Point mutants of a minibinder against a bacterial TIGR04540 family protein

The target was a bacterial protein of the TIGR04540 family, and the sequence used may represent one domain of it. The site was a mostly helical surface on which nonpolar side chains lay among charged and polar ones.

Target sequence: MNILKNPTTVKLLAAQLILACDAYISMKISEKQFKDLIFHYASYHGTKLFSHNGINPTVINRIGKKRLELVNIMLQGFQYKL

Starting design, a 68-residue minibinder: SLIEELKEAAEGIKSKKEAAEYLRREFLKYVKKLSGESASKAKLYNAQAQFTDSPKEILKIYDKGINQ

The starting binder met the target through its third helix. Binder Leu44, Ala47 and Phe51 rested against the target surface, while binder Ser40, Gln48 and Gln50 formed hydrogen bonds to it. Each mutant was made from, and compared with, the best design up to that point, called the parent. All structures and outcomes described here were predicted by computation, and none was tested in an experiment.

Mutant 1. Binder serine 40, which formed a hydrogen bond to target Gln76, was changed to tryptophan. When the binder carried this mutation, its predicted affinity for the target fell. The mutant could not be placed on the target with confidence, so no contacts were available to explain the loss in this parent. The starting design was retained.

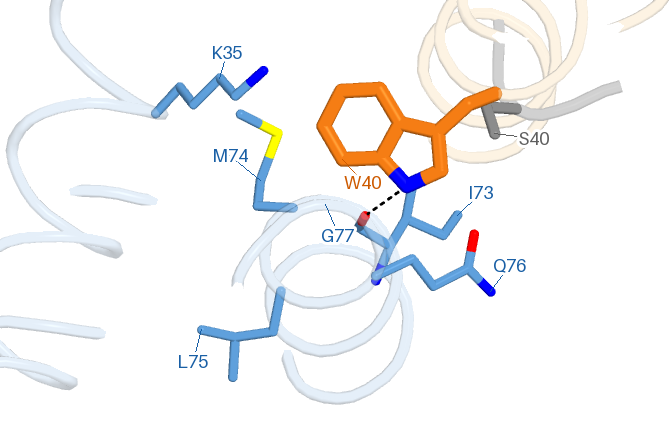
Binder serine 40 (gray) to tryptophan (orange), with target residues including Ile73, Met74, Gln76 and Gly77 in blue. In every panel, a dashed line is a polar contact in that particular model; some don't hold up in repeat predictions, and the text doesn't count them.

Mutant 2. Binder alanine 20, in the second helix and without a stable target contact, was changed to valine. Under this mutation, the computed affinity did not move appreciably. Val20 also made no lasting contact, which suggested that a little extra bulk was tolerated away from the interface. The mutation was not carried forward.

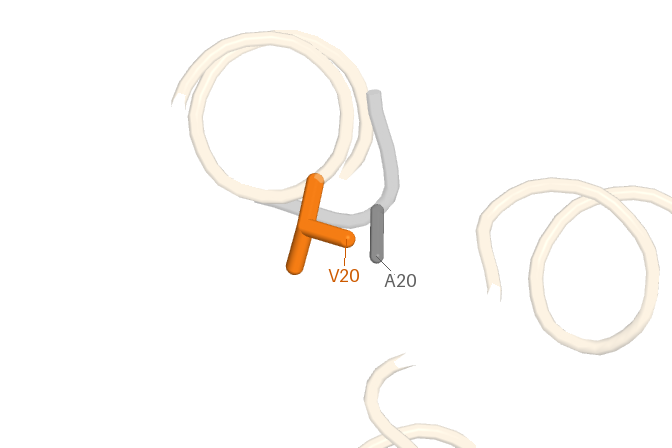
Binder alanine 20 to valine, with no target residue near enough to be drawn.

Mutant 3. Binder leucine 44, which lay against target Tyr24, Glu31, Ile73 and Met74, was changed to valine. With this mutation made, predicted binding went down sharply, and no reliable arrangement of the complex emerged. Valine is shorter than leucine and branches closer to the backbone, so it probably could not fill the same space. Leu44 was kept.

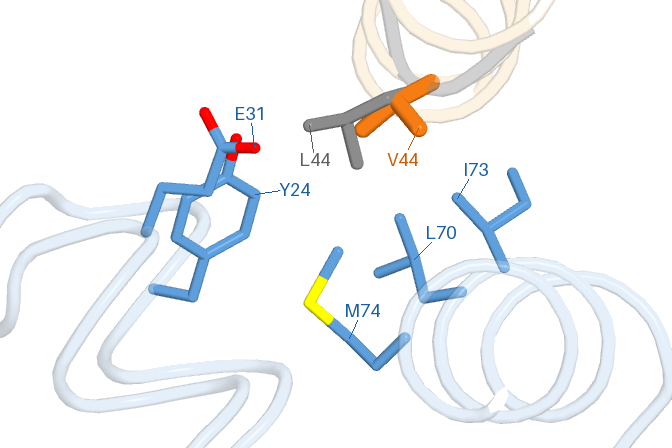
Binder leucine 44 to valine, overlaid on the parent's pose, with target Tyr24, Glu31, Leu70, Ile73 and Met74.

Mutant 4. Binder phenylalanine 51, which touched target Ile25, Lys66, Arg67 and Leu70, was changed to tyrosine. Introduced into the parent, the mutation produced a large loss in modelled binding and left the binder's position uncertain. Tyrosine differs only by a hydroxyl group, which may have been crowded or left without a polar partner among the target's aliphatic side chains and the hydrocarbon stems of its lysine and arginine. The parent was unchanged.

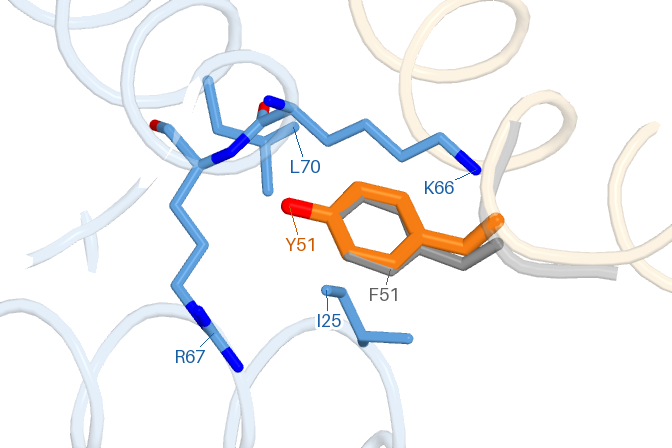
Binder phenylalanine 51 to tyrosine, with target Ile25, Lys66, Arg67 and Leu70.

Mutant 5. Binder phenylalanine 51, in the same setting of target Ile25, Lys66, Arg67 and Leu70, was changed to leucine. The resulting binder was a much weaker predicted hit than the parent and was set aside. Its contacts could not be assigned reliably. Because leucine is also nonpolar, the result suggested that the size and flat shape of the ring mattered as well as its hydrophobicity.

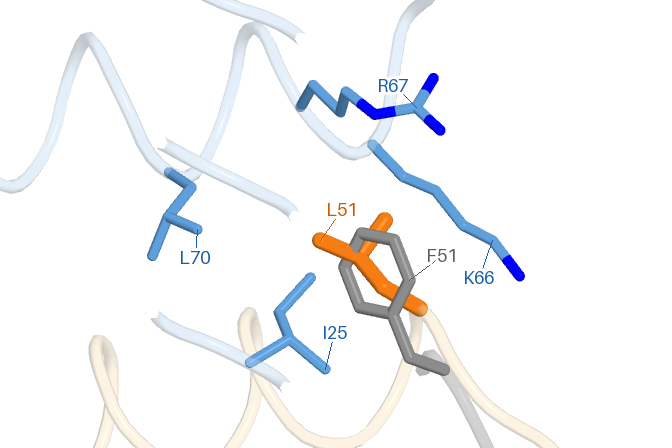
Binder phenylalanine 51 to leucine, with target Ile25, Lys66, Arg67 and Leu70.

Mutant 6. Binder alanine 47, whose methyl group sat against target Glu69 and Leu70, was changed to tyrosine. When the binder carried tyrosine here, its expected affinity fell steeply, and no well-defined complex was obtained. The two proteins probably approached too closely at this point to admit a large ring. Ala47 was retained.

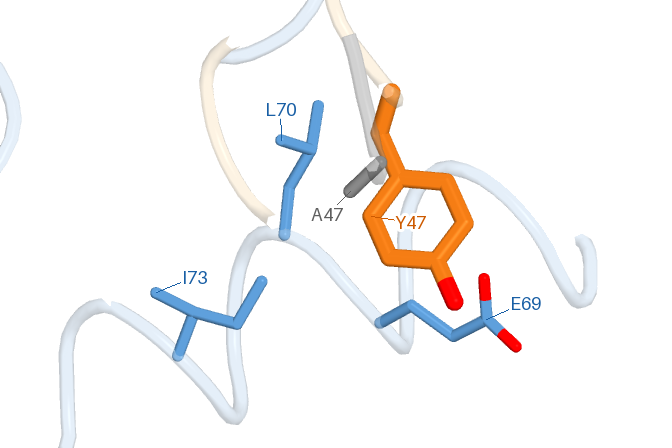
Binder alanine 47 to tyrosine, with target Glu69, Leu70 and Ile73.

Mutant 7. Binder glutamine 48, which lay against target Tyr24 and formed a hydrogen bond to it, was changed to lysine. Under this mutation, the predicted affinity moved far upward. Lys48 lacked the hydrogen bond but contacted both Tyr24 and Ile25 of the target. Elsewhere, binder Leu44 lost contact with target Glu31, and binder Gln50 exchanged a backbone hydrogen bond with target Lys66 for a packing contact. The long, flexible hydrocarbon stem of lysine may have covered the nonpolar patch better than glutamine did, while leaving its charge accessible to water. This mutant became the parent.

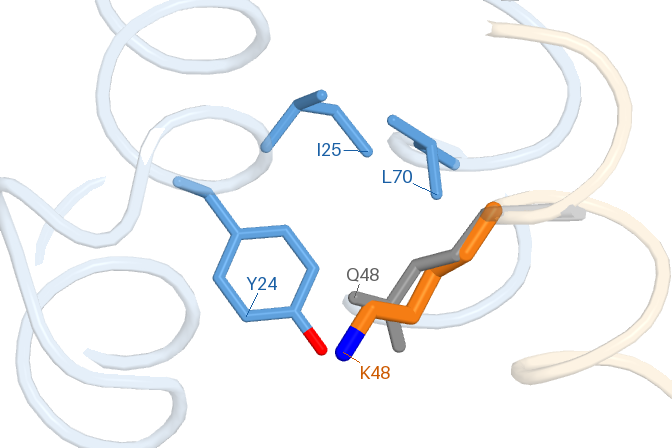
Binder glutamine 48 to lysine, with target Tyr24, Ile25 and Leu70.

Mutant 8. In the new parent, binder phenylalanine 51, still in contact with target Ile25, Lys66, Arg67 and Leu70, was changed to serine. Once this mutation was made, computed binding went down by a wide margin, and the binder had no dependable placement. A small polar side chain presumably left bare the surface that the ring had covered. Phe51 was kept.

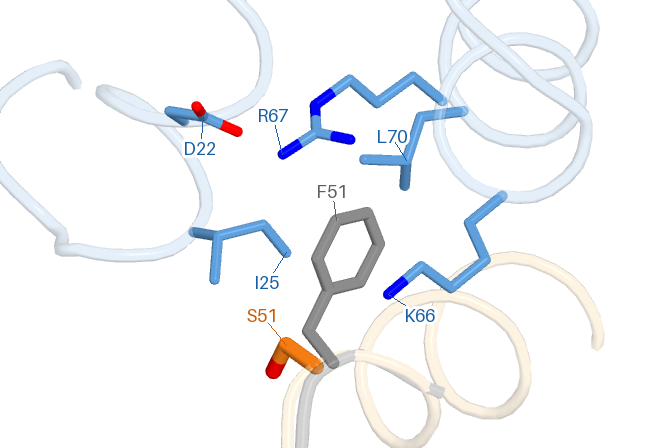
Binder phenylalanine 51 to serine, overlaid on the parent's pose, with target Asp22, Ile25, Lys66, Arg67 and Leu70.

Mutant 9. Binder lysine 33, a second-helix residue with no persistent target contact, was changed to threonine. Introduced into the parent, the mutation produced essentially no net change in predicted binding. Thr33 did not engage the target either, so the charge at this position appeared to contribute little. The parent stayed as it was.

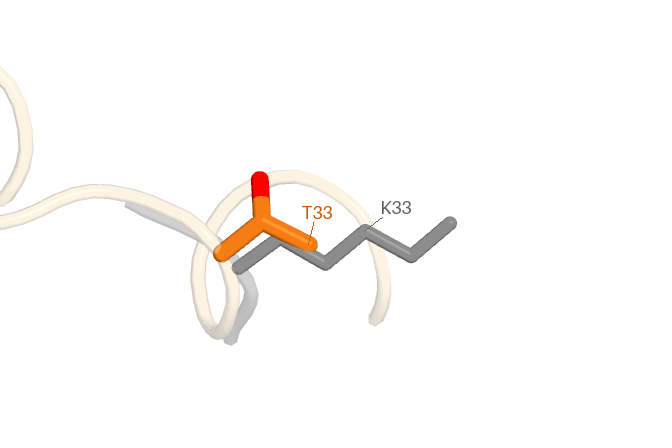
Binder lysine 33 to threonine, with no target residue near enough to be drawn.

Mutant 10. Binder asparagine 46, on the third helix but without a stable target contact, was changed to aspartate. The binder with this mutation was predicted to be a hit comparable to the parent. Asp46 likewise formed no lasting contact, and binder Leu44 no longer touched target Met74. The new negative charge probably lay too far outside the interface to matter. The mutation was not adopted.

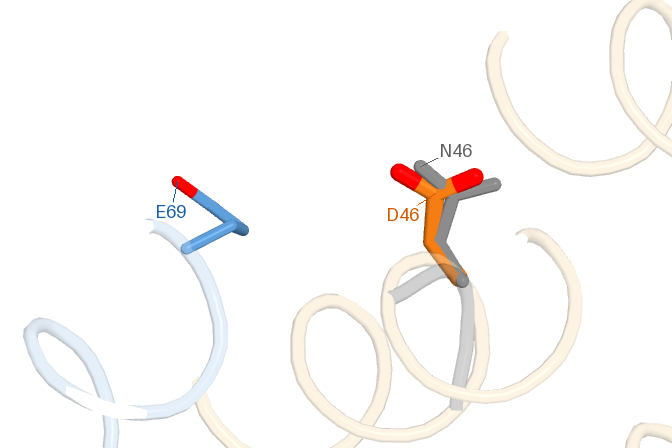
Binder asparagine 46 to aspartate, with target Glu69.

Mutant 11. Binder lysine 43, which only grazed target Glu69 and Ile73, was changed to arginine. When the binder carried arginine here, its modelled affinity held about steady. Arg43 formed a salt bridge with target Glu69 and rested on target Ile73, but binder Leu44 lost contact with target Met74, as did binder Ala47 with target Glu69. These gains and losses may have offset each other. Lys43 was retained.

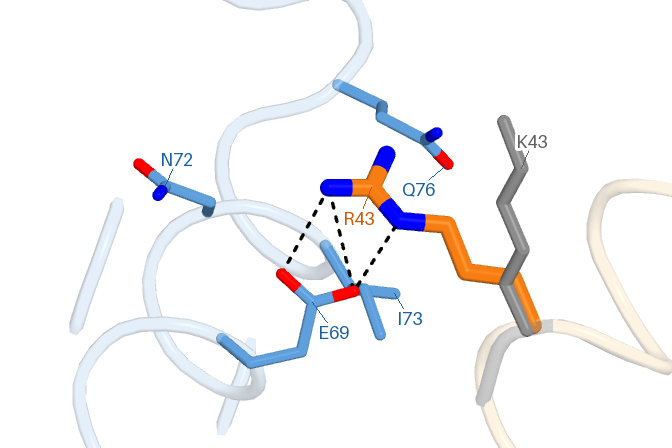
Binder lysine 43 to arginine, with target Glu69, Asn72, Ile73 and Gln76.

Mutant 12. Binder lysine 43, with its marginal contacts to target Glu69 and Ile73, was changed to alanine. Under this mutation, the predicted affinity moved downward. Ala43 brushed the same residues, so the contacts alone did not explain the result. Since lysine and arginine performed alike, a long, positively charged side chain near target Glu69 may have helped even without a persistent salt bridge. The parent was kept.

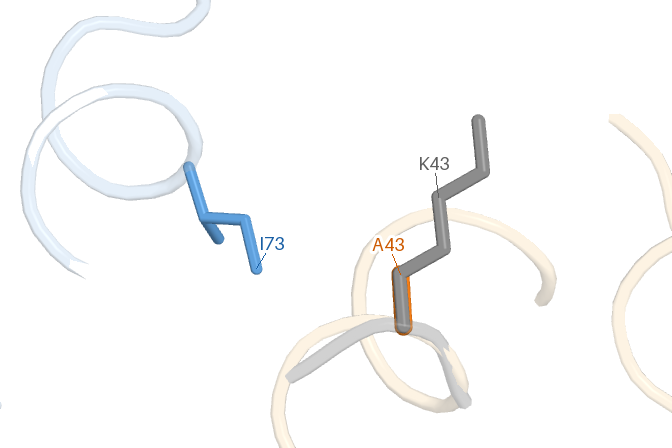
Binder lysine 43 to alanine, with target Ile73.

Mutant 13. Binder serine 40, hydrogen-bonded to target Gln76, was changed to tryptophan in the parent containing Lys48. With this mutation made, predicted binding went up. Trp40 lay against target Glu31, Ile73, Met74 and Gln76 and formed a hydrogen bond to the backbone of Ile73. In addition, binder Lys41 gained a salt bridge with target Glu31, and binder Leu44 regained contact with that residue. The indole ring probably helped by combining a broad nonpolar face with a hydrogen-bond donor. The same mutation had been unfavorable in mutant 1, which differed only at position 48, so Lys48 may have steadied an arrangement in which the ring could fit. This mutant became the parent.

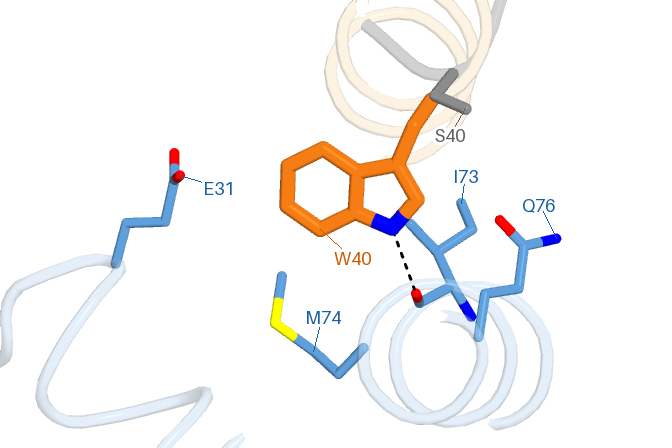
Binder serine 40 to tryptophan, with target Glu31, Ile73, Met74 and Gln76.

Mutant 14. Binder lysine 48, which lay across target Tyr24 and Ile25, was changed to phenylalanine. Introduced into the parent, the mutation produced a large loss in computed binding, and the geometry of the complex became uncertain. Nonpolar surface alone was apparently insufficient here, and a rigid ring may have lacked the flexibility or the charged tip that suited lysine to the position. Lys48 was retained.

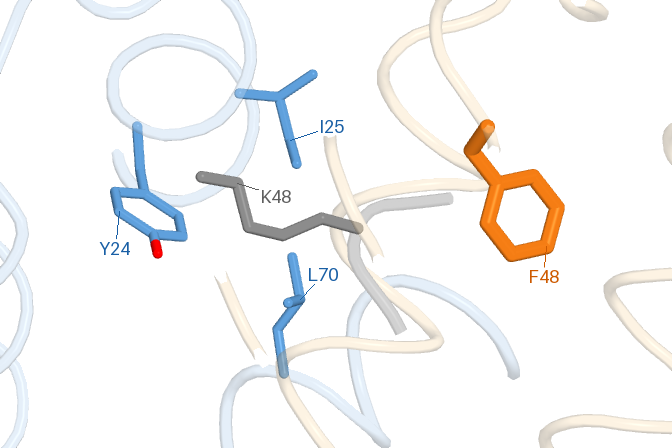
Binder lysine 48 to phenylalanine, overlaid on the parent's pose, with target Tyr24, Ile25 and Leu70.

Mutant 15. Binder leucine 44, in contact with target Tyr24, Glu31, Ile73 and Met74, was changed to phenylalanine. This binder was predicted to be a far weaker hit than the parent. Phe44 touched target Tyr24, Phe34, Leu70, Ile73 and Met74. Binder Trp40 traded its contact with target Gln76 for one with Gly77, and target Glu31 lost its salt bridge to binder Lys41 while gaining a hydrogen bond from binder Tyr45. Despite its new contacts, the larger ring may have pushed its neighbors into a poorer fit. Together with the valine result, this pointed to a space matched to leucine, which was kept.

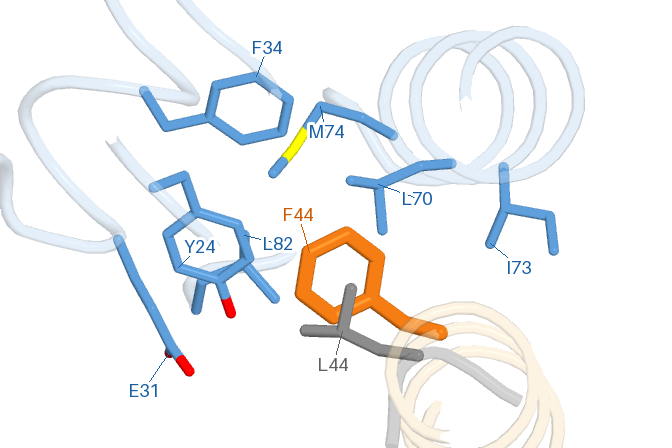
Binder leucine 44 to phenylalanine, with target residues including Tyr24, Glu31, Phe34, Leu70, Ile73 and Met74.

Mutant 16. Binder lysine 41, which formed a salt bridge with target Glu31, was changed to arginine. When the binder carried this mutation, its predicted affinity rose. Arg41 preserved the salt bridge, and binder Lys48 gained a hydrogen bond to target Tyr24. The longer reach and broader charged group of arginine may have paired with the glutamate more comfortably and allowed the helix to settle. The mutation was carried forward.

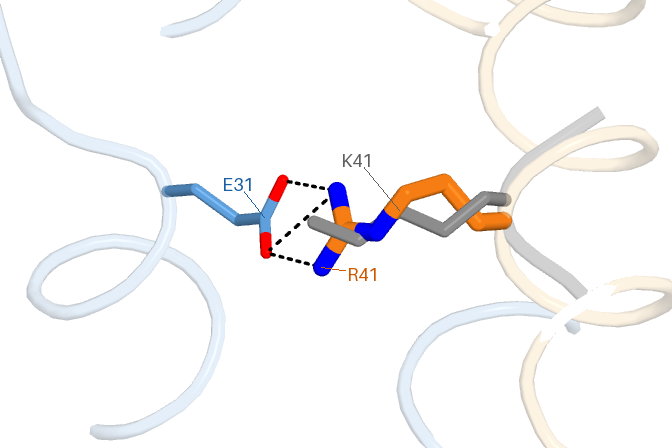
Binder lysine 41 to arginine, with target Glu31.

The best design overall was mutant 16, which combined serine 40 to tryptophan, lysine 41 to arginine and glutamine 48 to lysine. Its predicted binding was far stronger than that of the starting design, and its interface was modelled with confidence.

Final sequence: SLIEELKEAAEGIKSKKEAAEYLRREFLKYVKKLSGESAWRAKLYNAKAQFTDSPKEILKIYDKGINQ

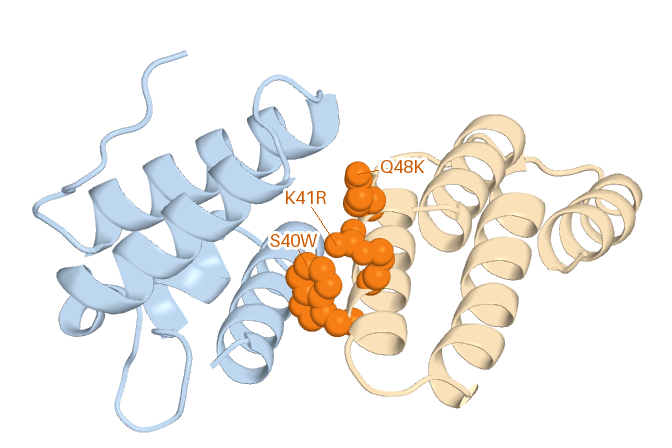
The whole final complex, with the target in pale blue, the binder in pale orange and the side chains that differ from the starting design as orange spheres.

Against this target, the predictions favored a binding helix with a closely fitted nonpolar center. This consisted of leucine at binder position 44 against target Tyr24, Ile73 and Met74, a small alanine at 47 against target Glu69, and phenylalanine at 51 among target Ile25, Lys66, Arg67 and Leu70. At binder position 48 they favored a flexible lysine, which covered target Tyr24 and Ile25 and, in the final design, formed a hydrogen bond to Tyr24. With that lysine present, they favored tryptophan at 40, which spread over target Ile73, Met74, Gln76, Gly77 and Tyr80 and hydrogen-bonded to the backbone of Ile73.

Around this center, the predictions favored long, positively charged side chains near the target's glutamates: arginine at binder position 41 for Glu31, and lysine or arginine at 43 beside Glu69 and Ile73. Binder Gln50 touched target Lys66 and hydrogen-bonded to target Glu69 in the final design, but was never varied. The mutations tried at binder positions 20, 33 and 46 made little difference. The predictions argued against valine or phenylalanine at 44, a bulky ring at 47 or 48, alanine at 43, and replacing the phenylalanine at 51 with a smaller or more polar side chain.